User: What is the target, and where is its site?

Advisor: It is a MarR family winged helix-turn-helix transcriptional regulator from Sporomusaceae. The site spans strands, loops and helices, mixing hydrophobic patches with charged side chains. Every structure and binding effect here is computed, not measured in an experiment.

User: The target sequence is: MLTHQFLREVGAVARCVQSLSDVTFKKLTLQRGQFVFLTRICENPGIHLLELSHLLKVDKATTTKAVQKLEAEGYVRKVQNLEDKRMYQLFPTVRAEEAYPELIAEENRYLACCFAGMTKEEQVLAETLLRRIRENIEAEWLEWKTGKGGKAHENS

The starting minibinder, of 71 residues, is: SKKEKQKLIVGGQTAIARFRRFLVEERLRRRAASAGGSPLSRASNAIFDAIVDPIFAIFERLERAFDRLAQ

The two are predicted to dock like this:
């Protein structure tokens, strides 16, 4: 028997926001959640592809495809790493920087919708508790990813 | 060393990206503040753009130079 609906609520919120963002940002050719990759690159110029994957909790293949689309659309520049030519550091272009305020303004509109009727204390508490929940599951997810590489016991 | 060269390339391009964002945000702030449409505020924004646009072009040239160094 499911003990809490919490994770299902989180998923529904995320899907609603992504669907609204995909419609709103179609004019910028940012669809299928590409805006989250773009905002993070704008906020973290020089981020490695693997760091971006970790930051967003999205697998490397999906992250690579999103970044390739952003590069093709003129939002992102890839810079090859001299110490490892298989690695790229990601930088926003002027087009990305011009789009960024609009992306943030739309995210703020969604936050206002999500927090409607809530006090500032409730908003702070919700964010604090969600951060703790994310940190708890992130530790489990990281342990699984790193521990699996060092433990060759499982068949699959 | 490759490590020192990599730090210079990444640091330089990071600085360009951050300063570009500052200038883009300032341009947007100035345009929002001039929404009342006064001739003086429009002239001020045109002067700001005339200063900033060449800086963006310089940034693009510097980025290409850093890309060549990363080859």
């Amino acid at each position: 028997m499911l003990t809490h609906q919490f994770l299902r609520e989180v998923g529904a919120v995320a899907r609603c926001v992504q669907s609204l963002s995909d419609v709103t940002f179609k004019k910028l050719t940012l669809q299928r959640g590409q805006f989250v990759f773009l905002t993070r690159i704008c906020e973290n110029p020089g981020i490695h592809l693997l760091e971006l994957s970790h930051l967003l909790k999205v697998d490397k293949a999906t992250t690579t495809k999103a970044v390739q689309k952003l590069e093709a659309e003129g939002y992102v520049r890839k810079v090859q790493n001299l110490e490892d030519k298989r690695m790229y550091q990601l930088f926003p272009t002027v087009r990305a920087e011009e789009a960024y305020p609009e992306l943030i303004a739309e995210e703020n509109r969604y936050l206002a919708c999500c927090f409607a009727g809530m006090t500032k204390e409730e908003q702070v508490l919700a964010e604090t508790l969600l951060r703790r929940i994310r940190e708890n599951i992130e530790a489990e997810w990281l342990e699984w990813k790193t521990g699996k590489g060092g433990k060759a016991h499982e068949n699959s | 060393s490759k490590k020192e060269k990599q730090k210079l390339i990444v640091g330089g391009q990071t600085a360009i990206a951050r300063f570009r964002r500052f200038l883009v945000e300032e341009r947007l702030r100035r345009r929002a503040a001039s929404a009342g449409g006064s001739p003086l505020s429009r002239a001020s924004n045109a002067i700001f753009d005339a200063i900033v646009d060449p800086i963006f072009a310089i940034f693009e040239r510097l980025e290409r130079a850093f890309d060549r160094l990363a080859q």

What is your verdict on the binder swaps Q6R+L69Q: help, hindrance or neither?

Advisor: A large predicted hindrance. Q6, in the binder's first helix, hydrogen-bonds to the target's Q89 and L82 backbone, while L69, in the second, only grazes L82. The variant has no reliable pose. Arginine may be too long to replace those bonds, but neither swap is isolated.

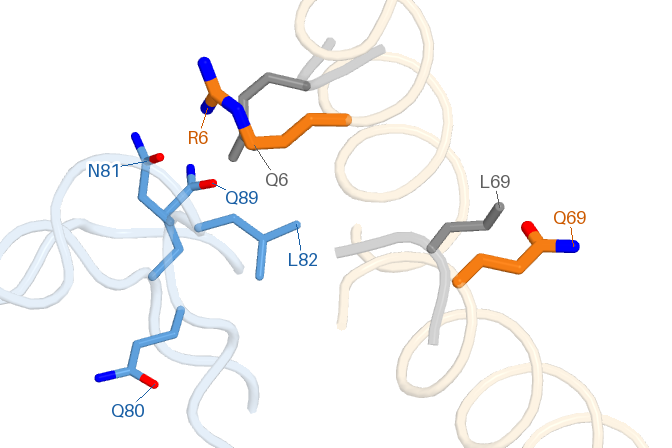
Q6R+L69Q near target N81, L82 and Q89, with old side chains gray, new ones orange and target residues blue. Each close-up shows one of several predicted models, with close polar atoms joined by dashes; the text follows the consensus of the predictions, so the two can differ.

User: How does Q6E+T14R+V24S affect the bound state?

Advisor: It is predicted to be greatly destabilised, with no dependable pose. Glutamate lacks Q6's hydrogen-bond donor. Further along the first helix, T14 rests on target P45 and V24 on target E97 and E98, packing that more polar replacements may spoil.

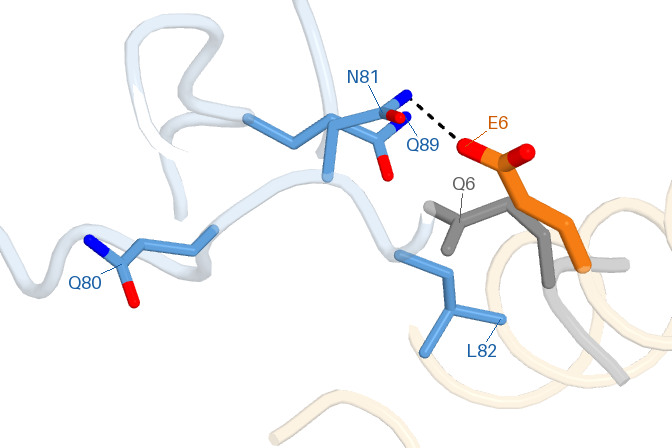
Q6E near target N81, L82 and Q89.

User: What is the expected effect of T14W+R21H+D67I?

Advisor: It is expected to diminish binding. R21, in the first helix, hydrogen-bonds to the target's C42 backbone, lies against Y100 and forms a salt bridge with E97. D67, in the second, pairs with target R77. Both charge pairs are probably forfeited, and tryptophan may crowd target P45, though the pose is too uncertain to tell.

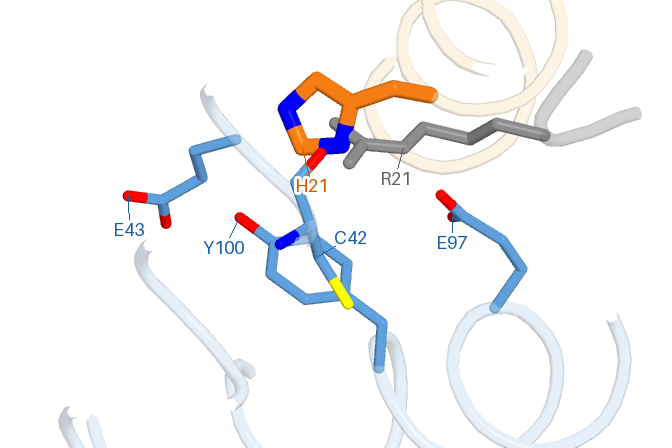
R21H near target C42, E97 and Y100.

User: Does Q6E+L28W compromise recognition of the target?

Advisor: Yes, severely, in the prediction, and no clear pose emerges. Position 6 again loses its donor, while a bulky ring replaces the first-helix leucine resting on target P101. Either could be responsible.

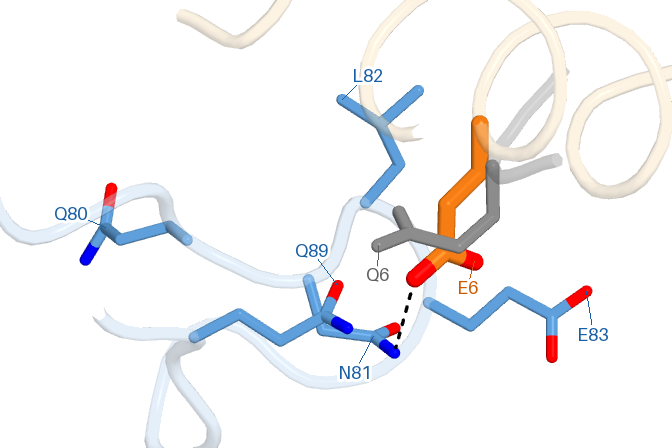
Q6E near target Q80, L82 and Q89.

User: Is Q13S+T14I a help, a hindrance or neither?

Advisor: A large predicted help, making this the best design so far. In the first helix, serine keeps glutamine's hydrogen bond to target R77 and its contact with F91. Isoleucine still meets target P45 and also reaches F91. Binder F56 gains target V94, although R21's salt bridge drops out. A smaller polar residue beside a greasier one plausibly fits the aromatic ring better.

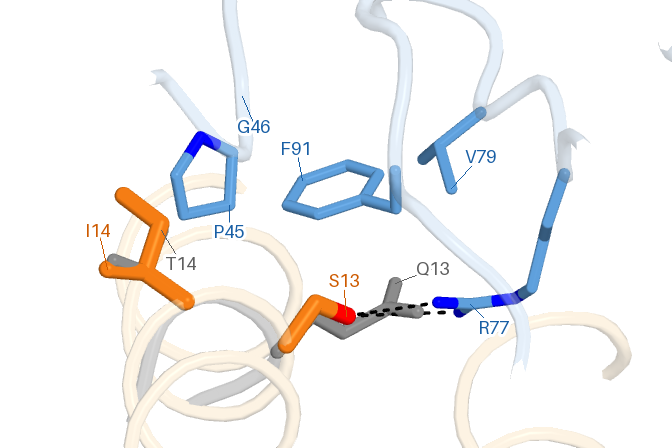
Q13S+T14I near target P45, R77 and F91.

User: What does K3E+I14V do to the bound state?

Advisor: It is predicted to be essentially unaltered, so neither swap is kept. Near the binder's tip, either residue at position 3 merely brushes target E83. Valine preserves the contacts with target P45 and F91, suggesting that either branched hydrophobic residue serves.

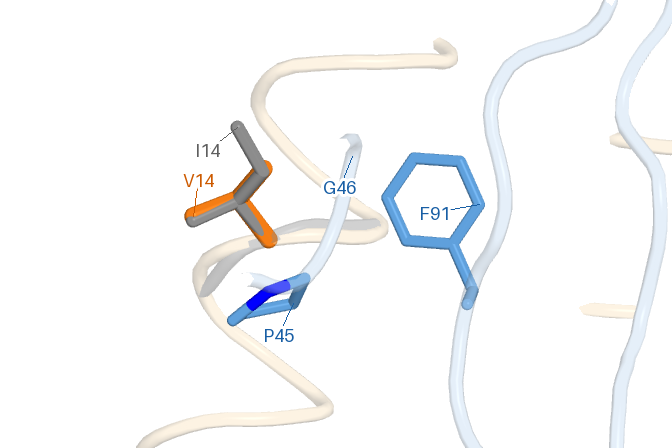
I14V near target P45 and F91.

User: What should I expect from R20S+P54S+F56L?

Advisor: Enhanced predicted binding, and all three swaps carry forward. In the first helix, R20 hydrogen-bonds to the target's P92 backbone and touches T93, V94 and E97, whereas serine touches only E97. In the second, L56 keeps target V94 and adds E98, and position 54 makes no lasting contact either way.

Elsewhere, binder K3 pairs with target E83 and binder I9 meets target V79, while binder E63 loses its salt bridge to target R77. Smaller side chains may let the helices settle differently, and removing proline may steady the second.

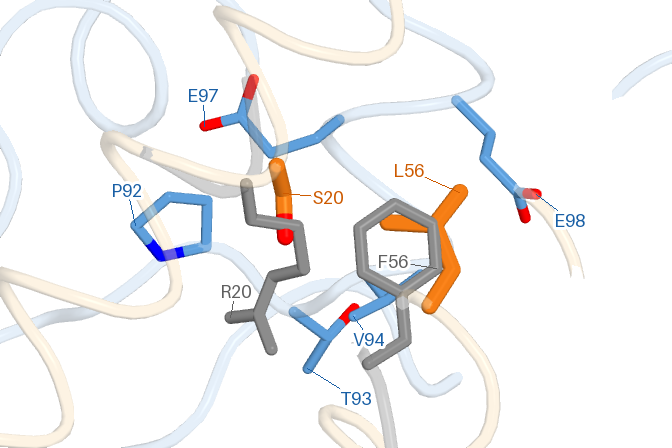
R20S+F56L near target P92, V94, E97 and E98.

User: Does Q6N+L56K compromise recognition?

Advisor: No, predicted recognition is about the same, and the swaps are not retained. The hydrogen bond from position 6 moves from the target's Q80 backbone to that of L82, so a shorter amide seems workable. K56 keeps leucine's contacts and adds a salt bridge to target E98, but the K3 bridge and I9 contact disappear, perhaps cancelling any gain.

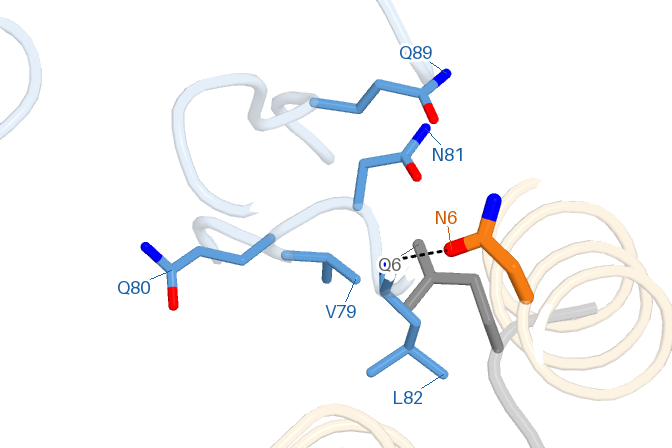
Q6N near target Q80, N81 and L82.

User: What is your verdict on I9L+E63D?

Advisor: A large predicted hindrance. In the first helix, leucine gives up isoleucine's contact with target V79 and only skims L82. In the second, E63 touches target R77 and T93 and hydrogen-bonds to the V94 backbone. Aspartate forms a salt bridge with R77 but loses the other two, probably for lack of reach.

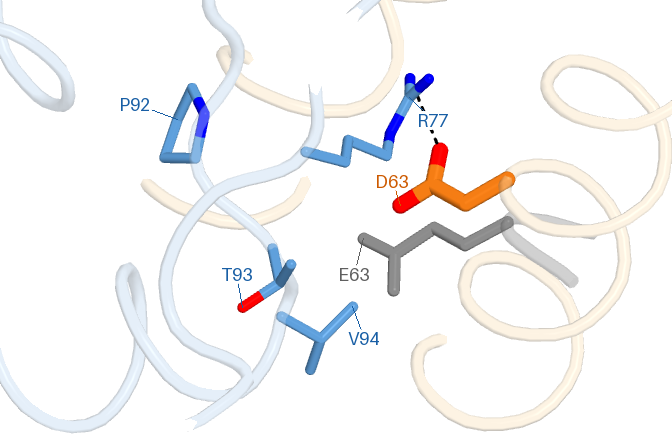
E63D near target R77, T93 and V94.

User: How would you characterise the bound state with K2I+A17V?

Advisor: Strongly destabilised, according to the model. Position 2, at the binder's tip, loses only a faint touch on target L82. A17, midway along the first helix, nestles against target P45 and P92, but with valine the binder shifts and this position meets target H54 and L142. The original pocket probably lacks room for a branched side chain.

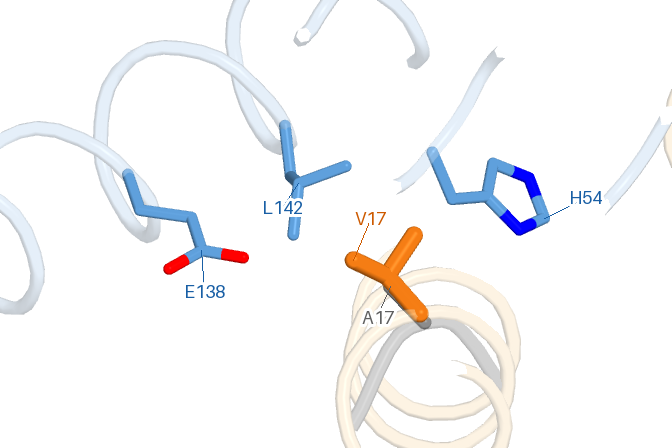
A17V near target H54, E138 and L142, with the old binder laid onto the new pose.

User: What is the expected effect of I16L+E63N?

Advisor: Binding is expected to weaken. First-helix position 16 loses its marginal contact with target V94. N63 hydrogen-bonds to target R77 but, like aspartate, misses T93 and the V94 backbone, again suggesting that glutamate's length matters.

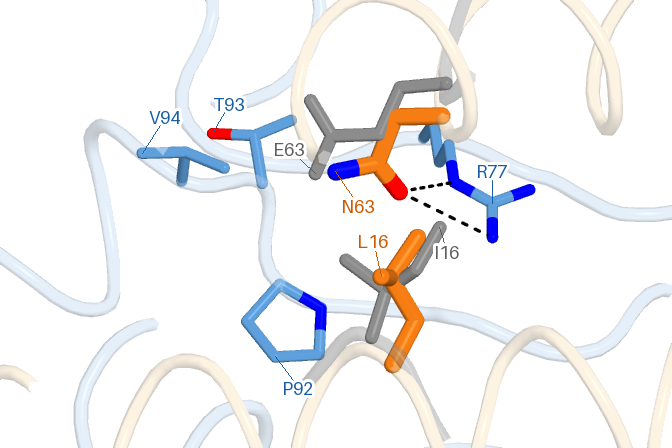
I16L+E63N near target R77, T93 and V94.

User: Does I16L+A17L compromise recognition?

Advisor: Yes, predicted recognition suffers badly, and no trustworthy pose remains. I16L also appears in the previous round's milder loss, so suspicion falls on leucine overfilling alanine's space between target P45 and P92.

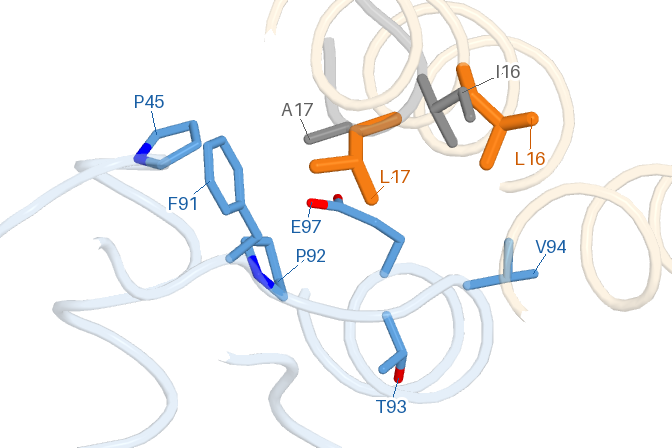
I16L+A17L near target P45, P92 and V94.

User: Is K2R+A17P a help, a hindrance or neither?

Advisor: A large predicted hindrance, without a settled pose. K2R conserves the charge at a peripheral position. Proline seems the likelier cause, since it removes a backbone hydrogen bond and can kink the helix just where it meets target P45 and P92.

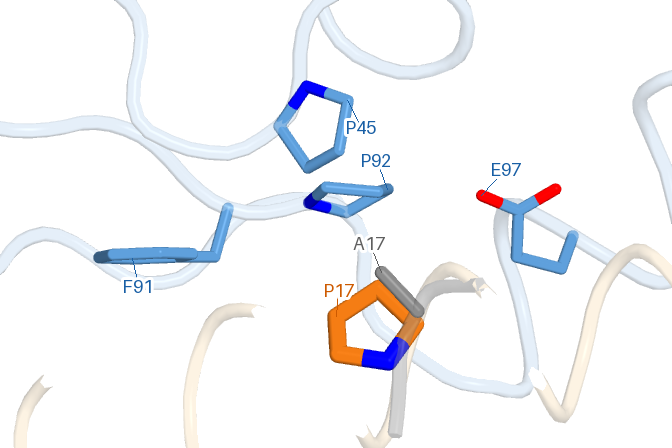
A17P near target P45, F91 and P92, with the variant laid onto the earlier pose.

User: How does R21E+E60M affect the bound state?

Advisor: The model has it greatly destabilised and cannot place the binder reliably. Second-helix E60 touches target V94 and lies near E98, so methionine could relieve a repulsion. However, E21 cannot donate arginine's hydrogen bond to the target's C42 backbone and would bring a like charge to E97.

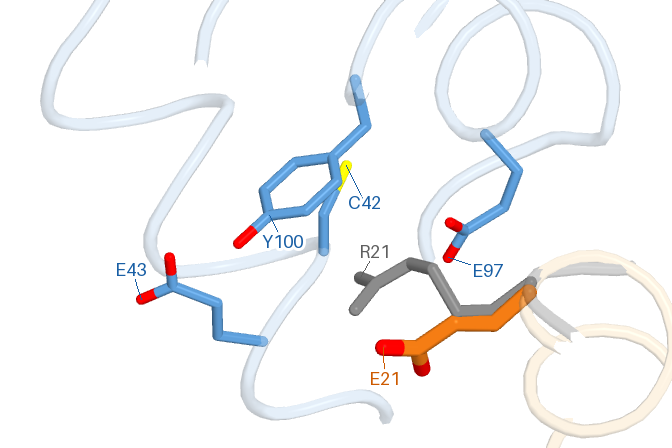
R21E near target C42, E97 and Y100, with the variant laid onto the earlier pose.

User: What should I expect from Q6I+R21Q?

Advisor: Sharply diminished predicted binding, with no convincing pose. Isoleucine cannot make Q6's hydrogen bond to the target's Q80 backbone, and glutamine lacks R21's reach and its charge for target E97. Both losses may contribute.

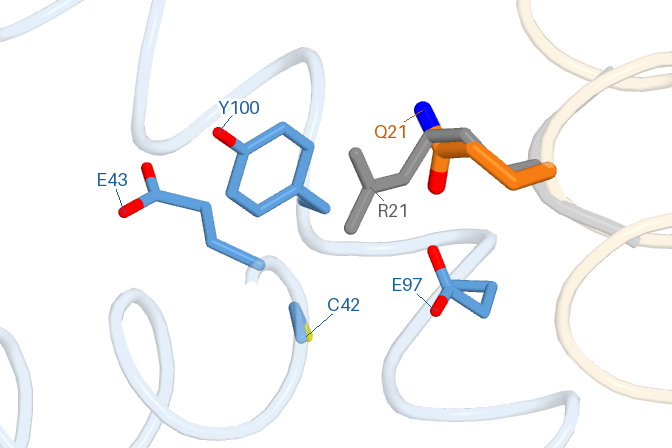
R21Q near target C42, E97 and Y100, with the variant laid onto the earlier pose.

User: Does K3E+F66L compromise recognition?

Advisor: No, predicted recognition improves, and both swaps are kept. E3 loses lysine's salt bridge to target E83, while second-helix L66, like phenylalanine, only grazes target R77. Elsewhere, binder V24 regains target E97 and binder R27 pairs with target E98. The swapped residues' own contacts do not explain the gain, and K3E's earlier neutral showing, in a different design, does not settle the credit.

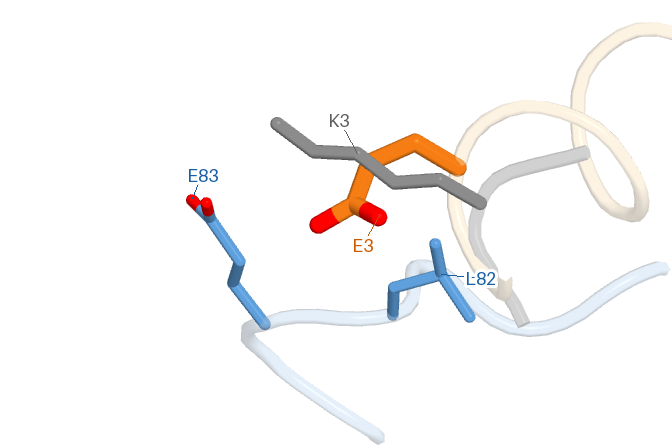
K3E near target L82 and E83.

User: Which design is best overall?

Advisor: The one combining K3E+Q13S+T14I+R20S+P54S+F56L+F66L. Its modelled interface is confident, and it is predicted to bind far better than the start.

Its sequence is: SKEEKQKLIVGGSIAIARFSRFLVEERLRRRAASAGGSPLSRASNAIFDAIVDSILAIFERLERALDRLAQ

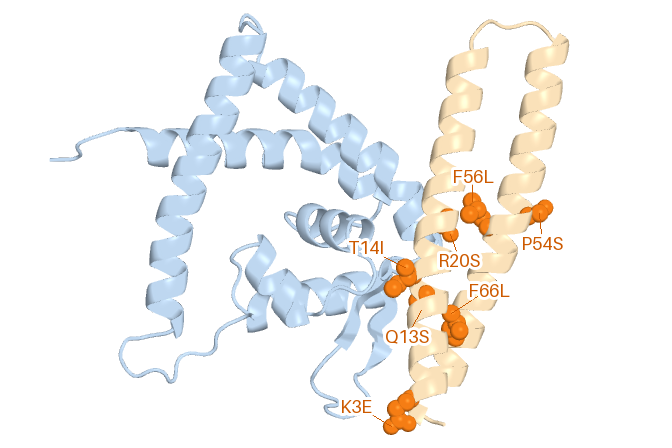
The final complex, with the target pale blue, the binder pale orange and side chains that differ from the start as orange spheres.

User: What does this target want from a binder?

Advisor: Along the binder's first helix, the predictions favor an amide at 6 beside target L82, isoleucine at 9 on V79, and serine at 13 bonding to R77. They favor branched hydrophobic residues at 10 and 14 against target F91, alanine at 17 against P92, and arginine at 21 for the C42 backbone, E97 and Y100. Binder S20, V24, R27 and L28 cover the target's E97, E98 and P101.

On the second helix, they favor leucine or possibly lysine at 56 on target V94, glutamate at 63 reaching the V94 backbone, and aspartate at 67 paired with target R77.

They argue against bulk or proline at 17, replacing R21, shortening E63, and charged or hydrophobic residues at 6. Since every round combines swaps, each of these single-position preferences is an inference.